Scientist: How does a nanobody grip a site where lysines and arginines mingle with acidic groups, hydrophobic side chains and exposed backbone? That is the problem posed by small ribosomal subunit protein bS18B from Frankia alni.

The target is: MRKPKKKVCVFCKDKVEYIDFKDTSLLRKYISDRGKIRARRVSGNCSQHQRDVATAVKNSREMALLPYTASAR

The starting nanobody is: QVQLVESGGGLVQAGGSLRLSCAASGSTSGIHIMGWYRQAPGKQRELVAAILNEGNTNYADSVKGRFTISRDNAKNTVYLQMNSLKPGDTAVYYCNLDLPIGHRLIAYWGQGTQVTVSS

Backbone model:
């Protein structure tokens, strides 16, 4: 049996239960220059917290606190 | 209370290098999520680099390959090594840490350090 791949999610490690969509400085660390959410390979998030970050980014965009994905216009 | 002090800014010729330091003091038990942001006159503050967890980083496209973010947990200090500097890198650079307090992350900011790159 192969050993499970070790995963380090800082939100799990620090027992963080709340990812605030108003915390734009935190959320900006998880998006690209164009506003696209970085993949789990870049973030290191577990699947649950990756979904939580994505939800927070979506909510932040809807409240005009973060820009939507910048397109090449 | 955590306090952040940036240092290492200054005036440098294009093509040169600078190393920014951010010393964290107060009640801290390590540095897990941090970022360096910058703000040029007339522009919005932008992310330059972040450490998202052990071994995972995010860089702005404009600095990728030239800047390196790192940390020294023994000194509670984070660094931004800036190589091949360009005039467009001129800005005030801010250190930012997100530290766990209770069940949430609390953001702390430095006062900023000026970096000026002359042509």
């Amino acid at each position: 049996m192969r050993k499970p791949k070790k995963k380090v999610c800082v939100f799990c490690k620090d027992k963080v239960e709340y990812i605030d969509f108003k915390d734009t400085s935190l959320l900006r660390k998880y998006i690209s220059d164009r506003g696209k959410i970085r993949a789990r390979r870049v973030s290191g998030n577990c699947s649950q917290h990756q979904r939580d970050v994505a939800t927070a980014v979506k909510n932040s965009r809807e409240m005009a606190l973060l820009p939507y994905t910048a397109s090449a216009r | 209370q955590v306090q952040l002090v940036e240092s290492g800014g200054g005036l440098v010729q294009a093509g040169g290098s600078l190393r920014l330091s951010c010393a964290a003091s107060g009640s801290t038990s390590g540095i897990h999520i941090m970022g360096w942001y910058r703000q040029a006159p007339g522009k919005q503050r932008e992310l330059v680099a972040a450490i998202l967890n052990e071994g995972n980083t995010n860089y702005a496209d404009s600095v990728k390959g030239r800047f390196t973010i790192s940390r020294d947990n023994a000194k509670n200090t984070v660094y931004l090594q800036m190589n091949s500097l360009k005039p467009g890198d001129t800005a005030v650079y801010y250190c930012n840490l997100d530290l766990p307090i209770g069940h949430r992350l609390i953001a702390y900011w430095g006062q900023g350090t000026q970096v000026t790159v002359s042509s």

Colleague: It must balance charge, packing and hydrogen bonding. All structures and binding effects here are computed, with none tested experimentally. Each step is compared with the template, the best design so far.

Scientist: Is Leu52Pro+Asn58Ala, in the binder's CDR2, beneficial, detrimental or neutral?

Colleague: Strongly detrimental, by prediction. Leu52 rests against target Lys29, Tyr30 and Ser43, while Asn58 hydrogen-bonds to target Arg38 and the backbone of target Lys29 and Ile31. The variant has no reliable placement. Alanine cannot make those bonds, and proline may distort the loop.

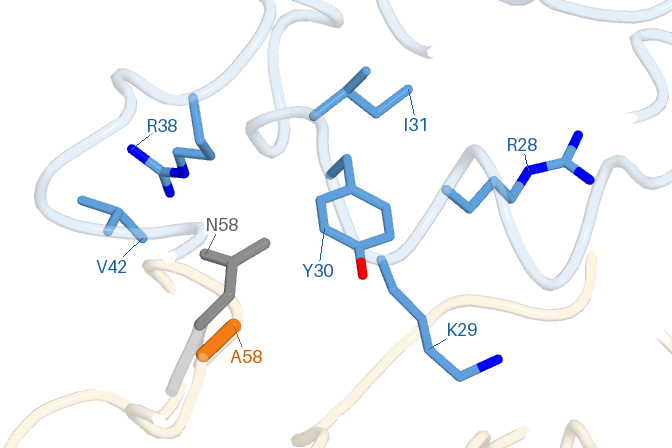
Asn58Ala overlaid on the template's pose, with the old side chain gray, the new one orange, and target residues including Lys29, Ile31 and Arg38 blue. Dashes in these pictures mark polar contacts in a single prediction; only those that persist from model to model count as bonds in the text.

Scientist: Does Asn58Ile+Tyr59Phe improve recognition of the target?

Colleague: No, predicted recognition worsens. The binder sits differently, with Ile58 against target Phe21, Asn59, Glu62 and Met63. Binder Tyr59 only grazes target Arg38, and Phe59 finds no steady partner. Losing asparagine's hydrogen bonds may release the original arrangement.

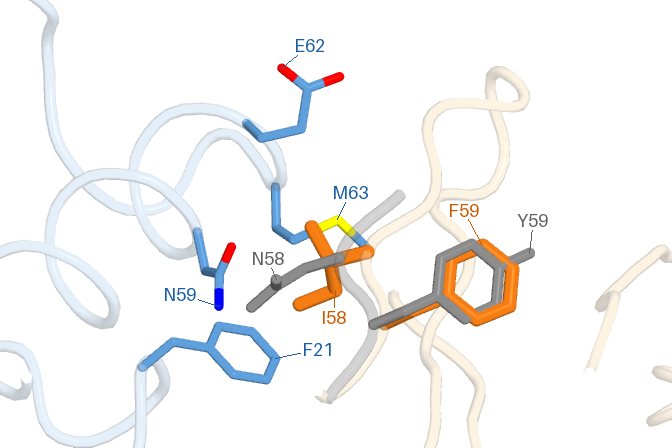
Asn58Ile+Tyr59Phe near target Phe21, Asn59, Glu62 and Met63, with the old binder overlaid on the new pose.

Scientist: Tighter or looser binding after Gly35Arg+Asn53Leu?

Colleague: Much looser, as modelled. Gly35 in CDR1 lies just within reach of target Lys29, and Asn53 in CDR2 bonds to the backbone of target Val8 and Gly44. No dependable complex emerges. Arginine may crowd and repel the lysine, while leucine lacks the bonding amide.

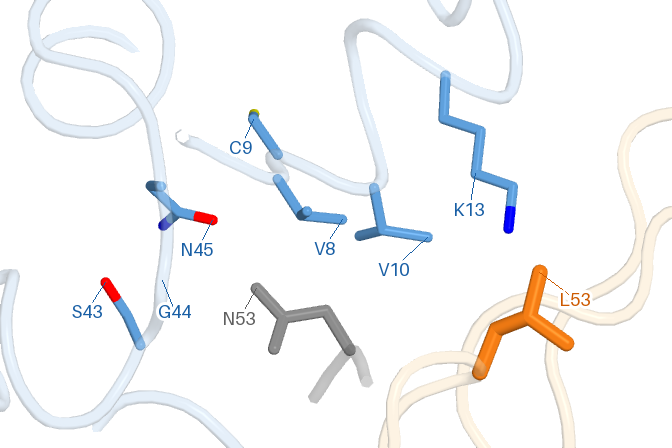
Asn53Leu overlaid on the template's pose near target Val8, Val10 and Gly44.

Scientist: Should Met34Arg+Ala107Pro go into the affinity-maturation round?

Colleague: Yes; it is predicted to boost binding and becomes the template. In CDR3, Ala107 scarcely reaches target Ser25, whereas Pro107 rests against target Asp23. Framework Leu47 also gains contact with target Arg28. CDR1 position 34 only brushes target Lys29 either way. Proline may steady the loop, but this step cannot separate the changes.

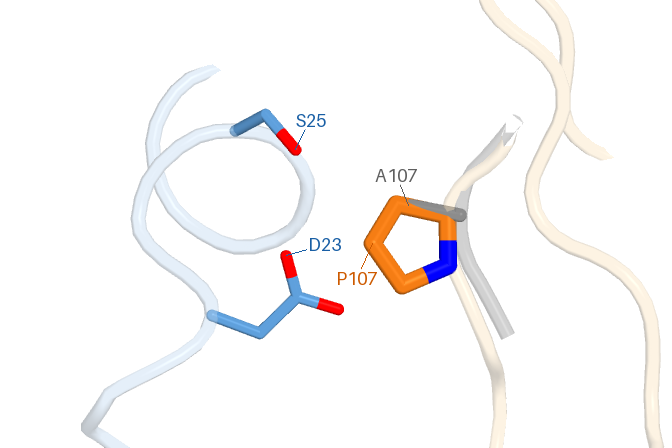
Ala107Pro beside target Asp23 and Ser25.

Scientist: What is your best estimate: does Arg34Lys+Asn96Tyr strengthen, weaken or preserve binding?

Colleague: Weakens it greatly, by this estimate. Asn96 in CDR3 hydrogen-bonds to target Lys29, which Arg34 hardly meets. The variant cannot be placed with confidence. Lysine keeps the charge at 34, so tyrosine's bulk is a plausible but unproven cause.

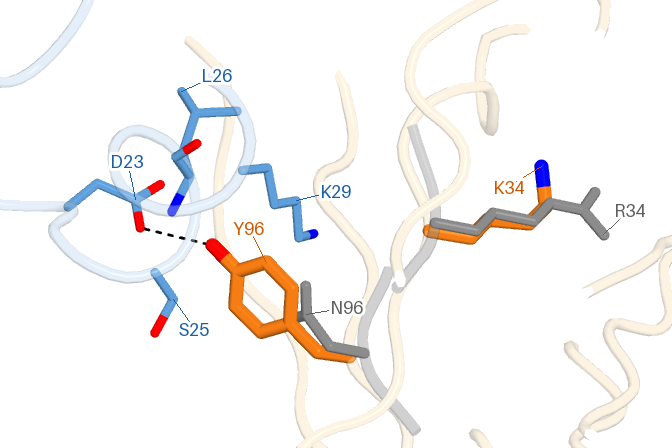
Arg34Lys+Asn96Tyr with target Asp23, Ser25, Leu26 and Lys29.

Scientist: If we make Gly30Ser+Asn58Gly, do we lose affinity?

Colleague: Yes, predicted affinity falls sharply, and the binding geometry is uncertain. Gly30 in CDR1 merely skims target Asp14. Glycine at 58 removes the amide linking target Arg38 and the nearby backbone, and may also loosen CDR2.

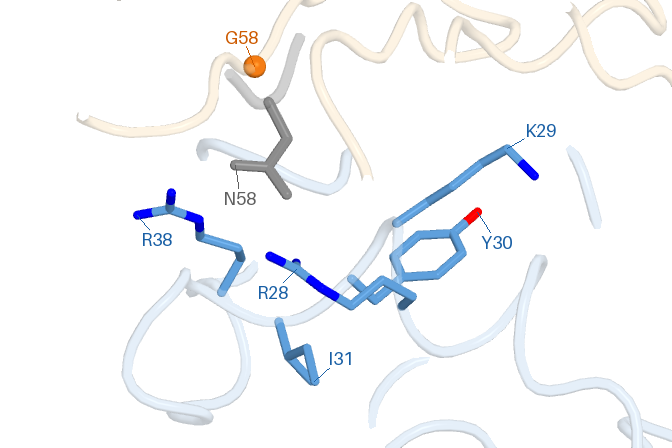
Asn58Gly overlaid on the template's pose near target Lys29, Ile31 and Arg38.

Scientist: Which label fits Asn53His+Asn56Val: beneficial, detrimental or neutral?

Colleague: Detrimental, in the model. His53 keeps contact with target Val10 but trades backbone bonds at target Val8 and Gly44 for one at Ser43. Also in CDR2, Asn56 bonds to target Lys7 and the backbone of Arg41 and Val42, whereas Val56 simply leans on Lys7 and Val42. Packing seems a poor substitute for those bonds.

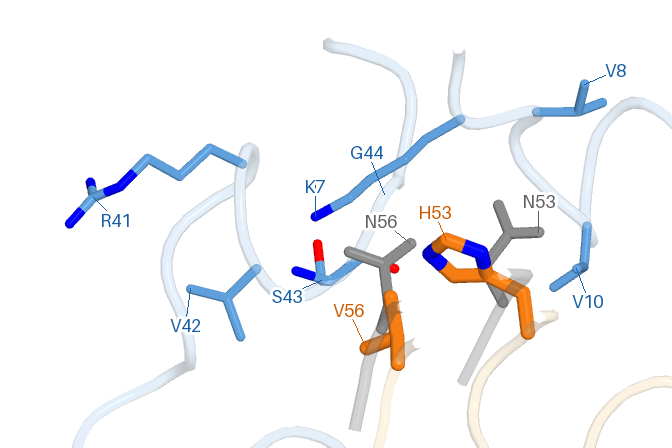
Asn53His+Asn56Val with target Lys7, Val10, Val42, Ser43 and Gly44.

Scientist: Does Ile33Leu+Arg34Lys confer improved recognition?

Colleague: No, computed recognition worsens. Ile33 in CDR1 nestles among target Val10, Phe11, Leu26 and Lys29; Leu33 reaches only Val10 and Tyr30. Position 34 stays marginal. Binder Tyr37 gains a hydrogen bond to target Lys29, but binder Leu47, Asn53 and Asn56 lose some packing. Isoleucine's branching may fit this patch better.

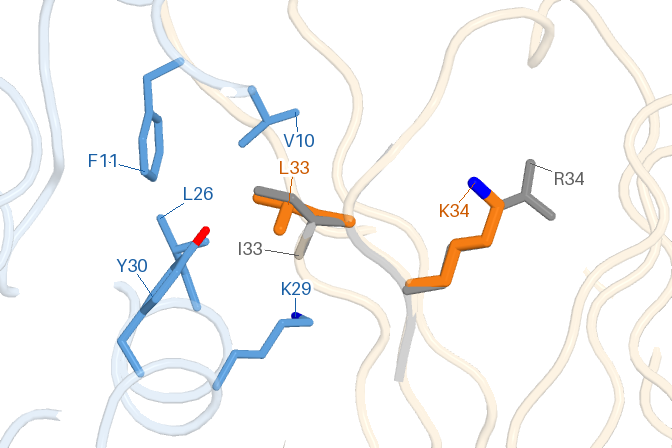
Ile33Leu+Arg34Lys with target Val10, Phe11, Leu26, Lys29 and Tyr30.

Scientist: Is binding tighter or looser after Leu52Phe+Pro107Arg?

Colleague: Far looser, by prediction. Phe52 keeps leucine's partners and adds target Val42, while Arg107 turns contact with target Asp23 into a salt bridge and meets Ser25. CDR1 contacts shift: binder Ile31 takes over target Val10 and Lys13 from binder His32, and binder Ile33 loses target Phe11. These contacts don't readily explain so large a drop.

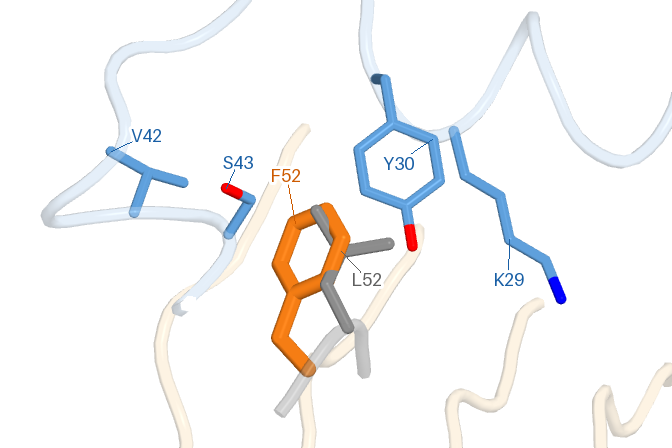
Leu52Phe with target Lys29, Tyr30, Val42 and Ser43.

Scientist: Does Ala50Asp+Leu52Glu belong in the affinity-maturation round?

Colleague: No; it is expected to undermine binding severely. Both original CDR2 residues lie against target Lys29, yet the acidic pair yields no convincing complex. Lysine has a hydrocarbon stem as well as a charged tip, and burying carboxylates beside it may cost more than the attraction repays.

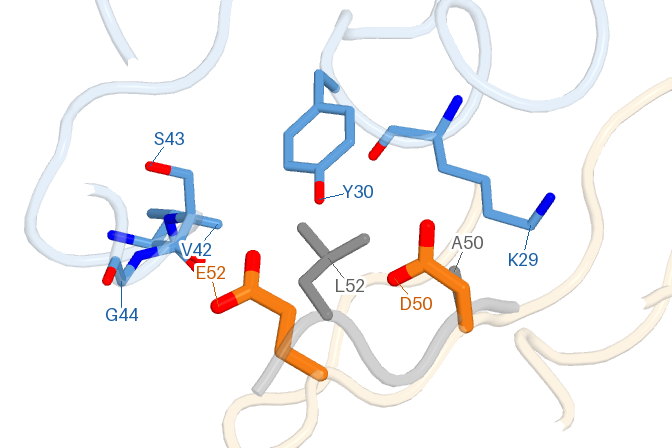
Ala50Asp+Leu52Glu overlaid on the template's pose near target Lys29, Tyr30 and Ser43.

Scientist: Would you estimate that Leu52Asp+Arg104Met strengthens, weakens or preserves binding?

Colleague: Weakens it greatly, by this estimate, leaving no trustworthy placement. Aspartate puts a short, charged group where leucine covers target Lys29 and Tyr30, probably sacrificing hydrophobic packing. Replacing Arg104 in CDR3, which lies against target Tyr18, may contribute too.

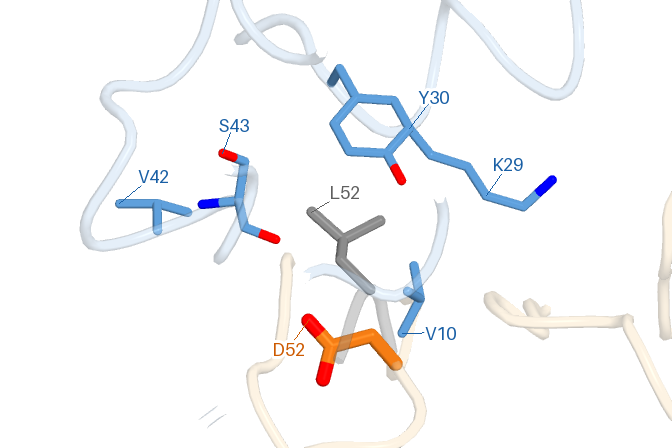
Leu52Asp overlaid on the template's pose near target Lys29, Tyr30 and Ser43.

Scientist: Do we lose affinity with Gly30Trp+Leu52Tyr?

Colleague: Yes, modelled affinity falls steeply. Trp30 reaches target Lys13, and Tyr52 adds target Val42 and a bond to the Lys29 backbone. Binder Ile33 gains target Tyr30 but loses Phe11 and Leu26, and binder Leu47 leaves target Arg28. The larger rings may displace more useful packing.

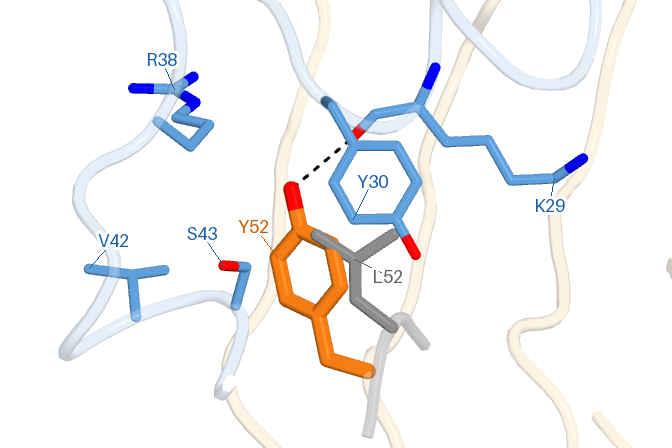
Leu52Tyr with target Lys29, Tyr30, Val42 and Ser43.

Scientist: Choose one label for Ile33Val+Asn56Arg: beneficial, detrimental or neutral.

Colleague: Highly detrimental, as computed, with no well-defined complex. Valine shortens the side chain reaching target Phe11 and Leu26. Arginine replaces a compact, backbone-bonding amide with a long cation near target Lys7 and Arg41. Either could be responsible.

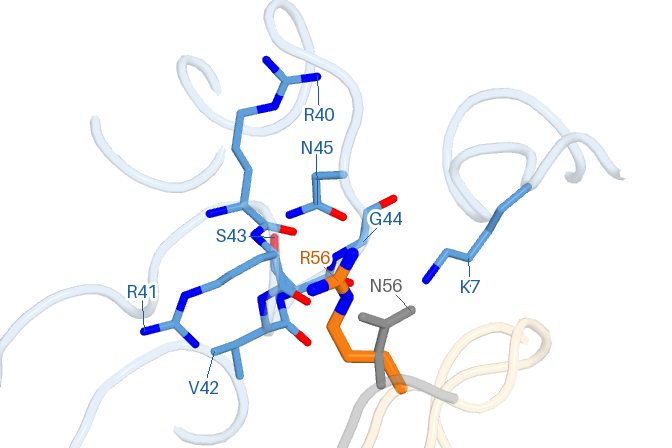
Asn56Arg overlaid on the template's pose near target Lys7, Arg41 and Val42.

Scientist: Is recognition improved by Asn96Leu+Arg104Lys?

Colleague: No, predicted recognition is far worse, and the binder's position is unresolved. Leucine cannot reproduce Asn96's hydrogen bond to target Lys29. Lysine keeps Arg104's charge but lacks its flat guanidinium group, which may suit target Tyr18.

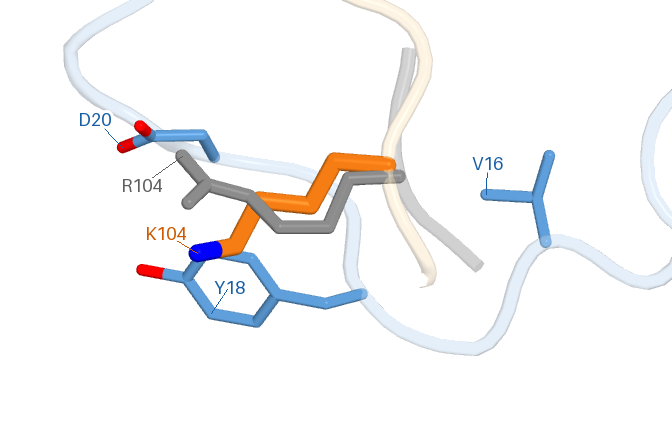
Arg104Lys overlaid on the template's pose near target Val16, Tyr18 and Asp20.

Scientist: Tighter or looser after Arg34Met+Asn96Gln?

Colleague: Tighter, by prediction, and this becomes the template. Gln96 retains the hydrogen bond to target Lys29 and adds packing against target Ser25, plausibly through its extra methylene. Position 34 returns to methionine, still only grazing that lysine, though its contribution isn't isolated.

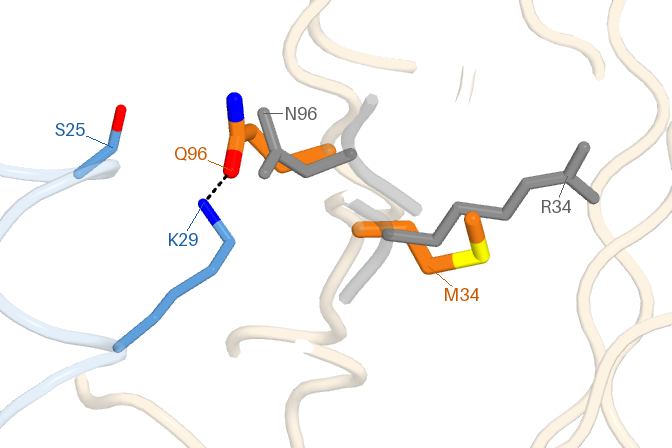
Arg34Met+Asn96Gln with target Ser25 and Lys29.

Scientist: Should we take Thr57Gln+Asn58Gly into affinity maturation?

Colleague: No; it is predicted to undermine binding badly, and no credible arrangement appears. Thr57 in CDR2 has only glancing contact with target Val42. The likelier cost is losing Asn58's bonds to target Lys29, Ile31 and Arg38.

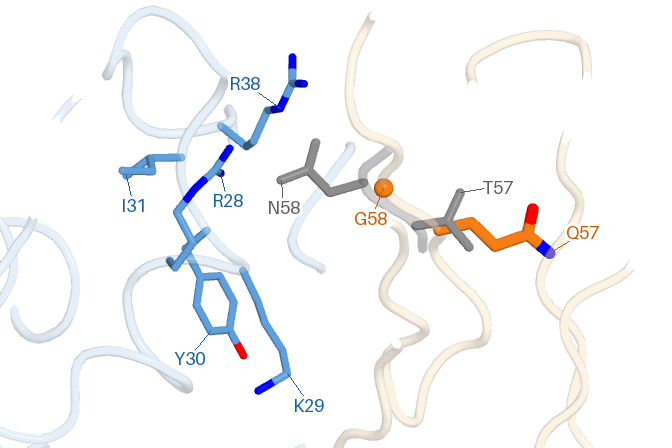
Thr57Gln+Asn58Gly overlaid on the template's pose near target Lys29, Ile31 and Arg38.

Scientist: Which design comes out best overall?

Colleague: The starting nanobody with Asn96Gln+Ala107Pro. Its predicted binding is far better than at the start, with moderate confidence in the modelled interface.

Its sequence is: QVQLVESGGGLVQAGGSLRLSCAASGSTSGIHIMGWYRQAPGKQRELVAAILNEGNTNYADSVKGRFTISRDNAKNTVYLQMNSLKPGDTAVYYCQLDLPIGHRLIPYWGQGTQVTVSS

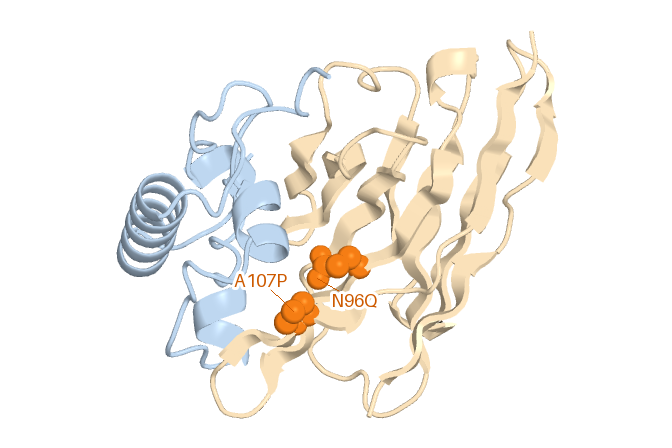
The whole final complex, with the target pale blue, the binder pale orange and the Asn96Gln+Ala107Pro side chains as orange spheres.

Scientist: So what does this target want from a binder?

Colleague: The predictions favor surrounding target Lys29, with packing from binder Ile33, Tyr37, Leu47, Ala50 and Leu52, a salt bridge from Asp98, and a hydrogen-bonding amide at 96, preferably glutamine accompanied by Pro107. Binder Ile33 and Leu105 provide aliphatic cover for target Phe11 and Leu26, while compact asparagines at binder positions 53, 56 and 58 bond to the target's backbone.

Because the changes come in pairs, individual preferences remain inferences. Still, the predictions argue against removing those CDR2 amides, reshaping Ile33, putting leucine or tyrosine at 96, or replacing Leu52 with proline, an acid or an aromatic ring. They favor closely fitted aliphatic groups and neutral hydrogen bonders over added charge or large rings.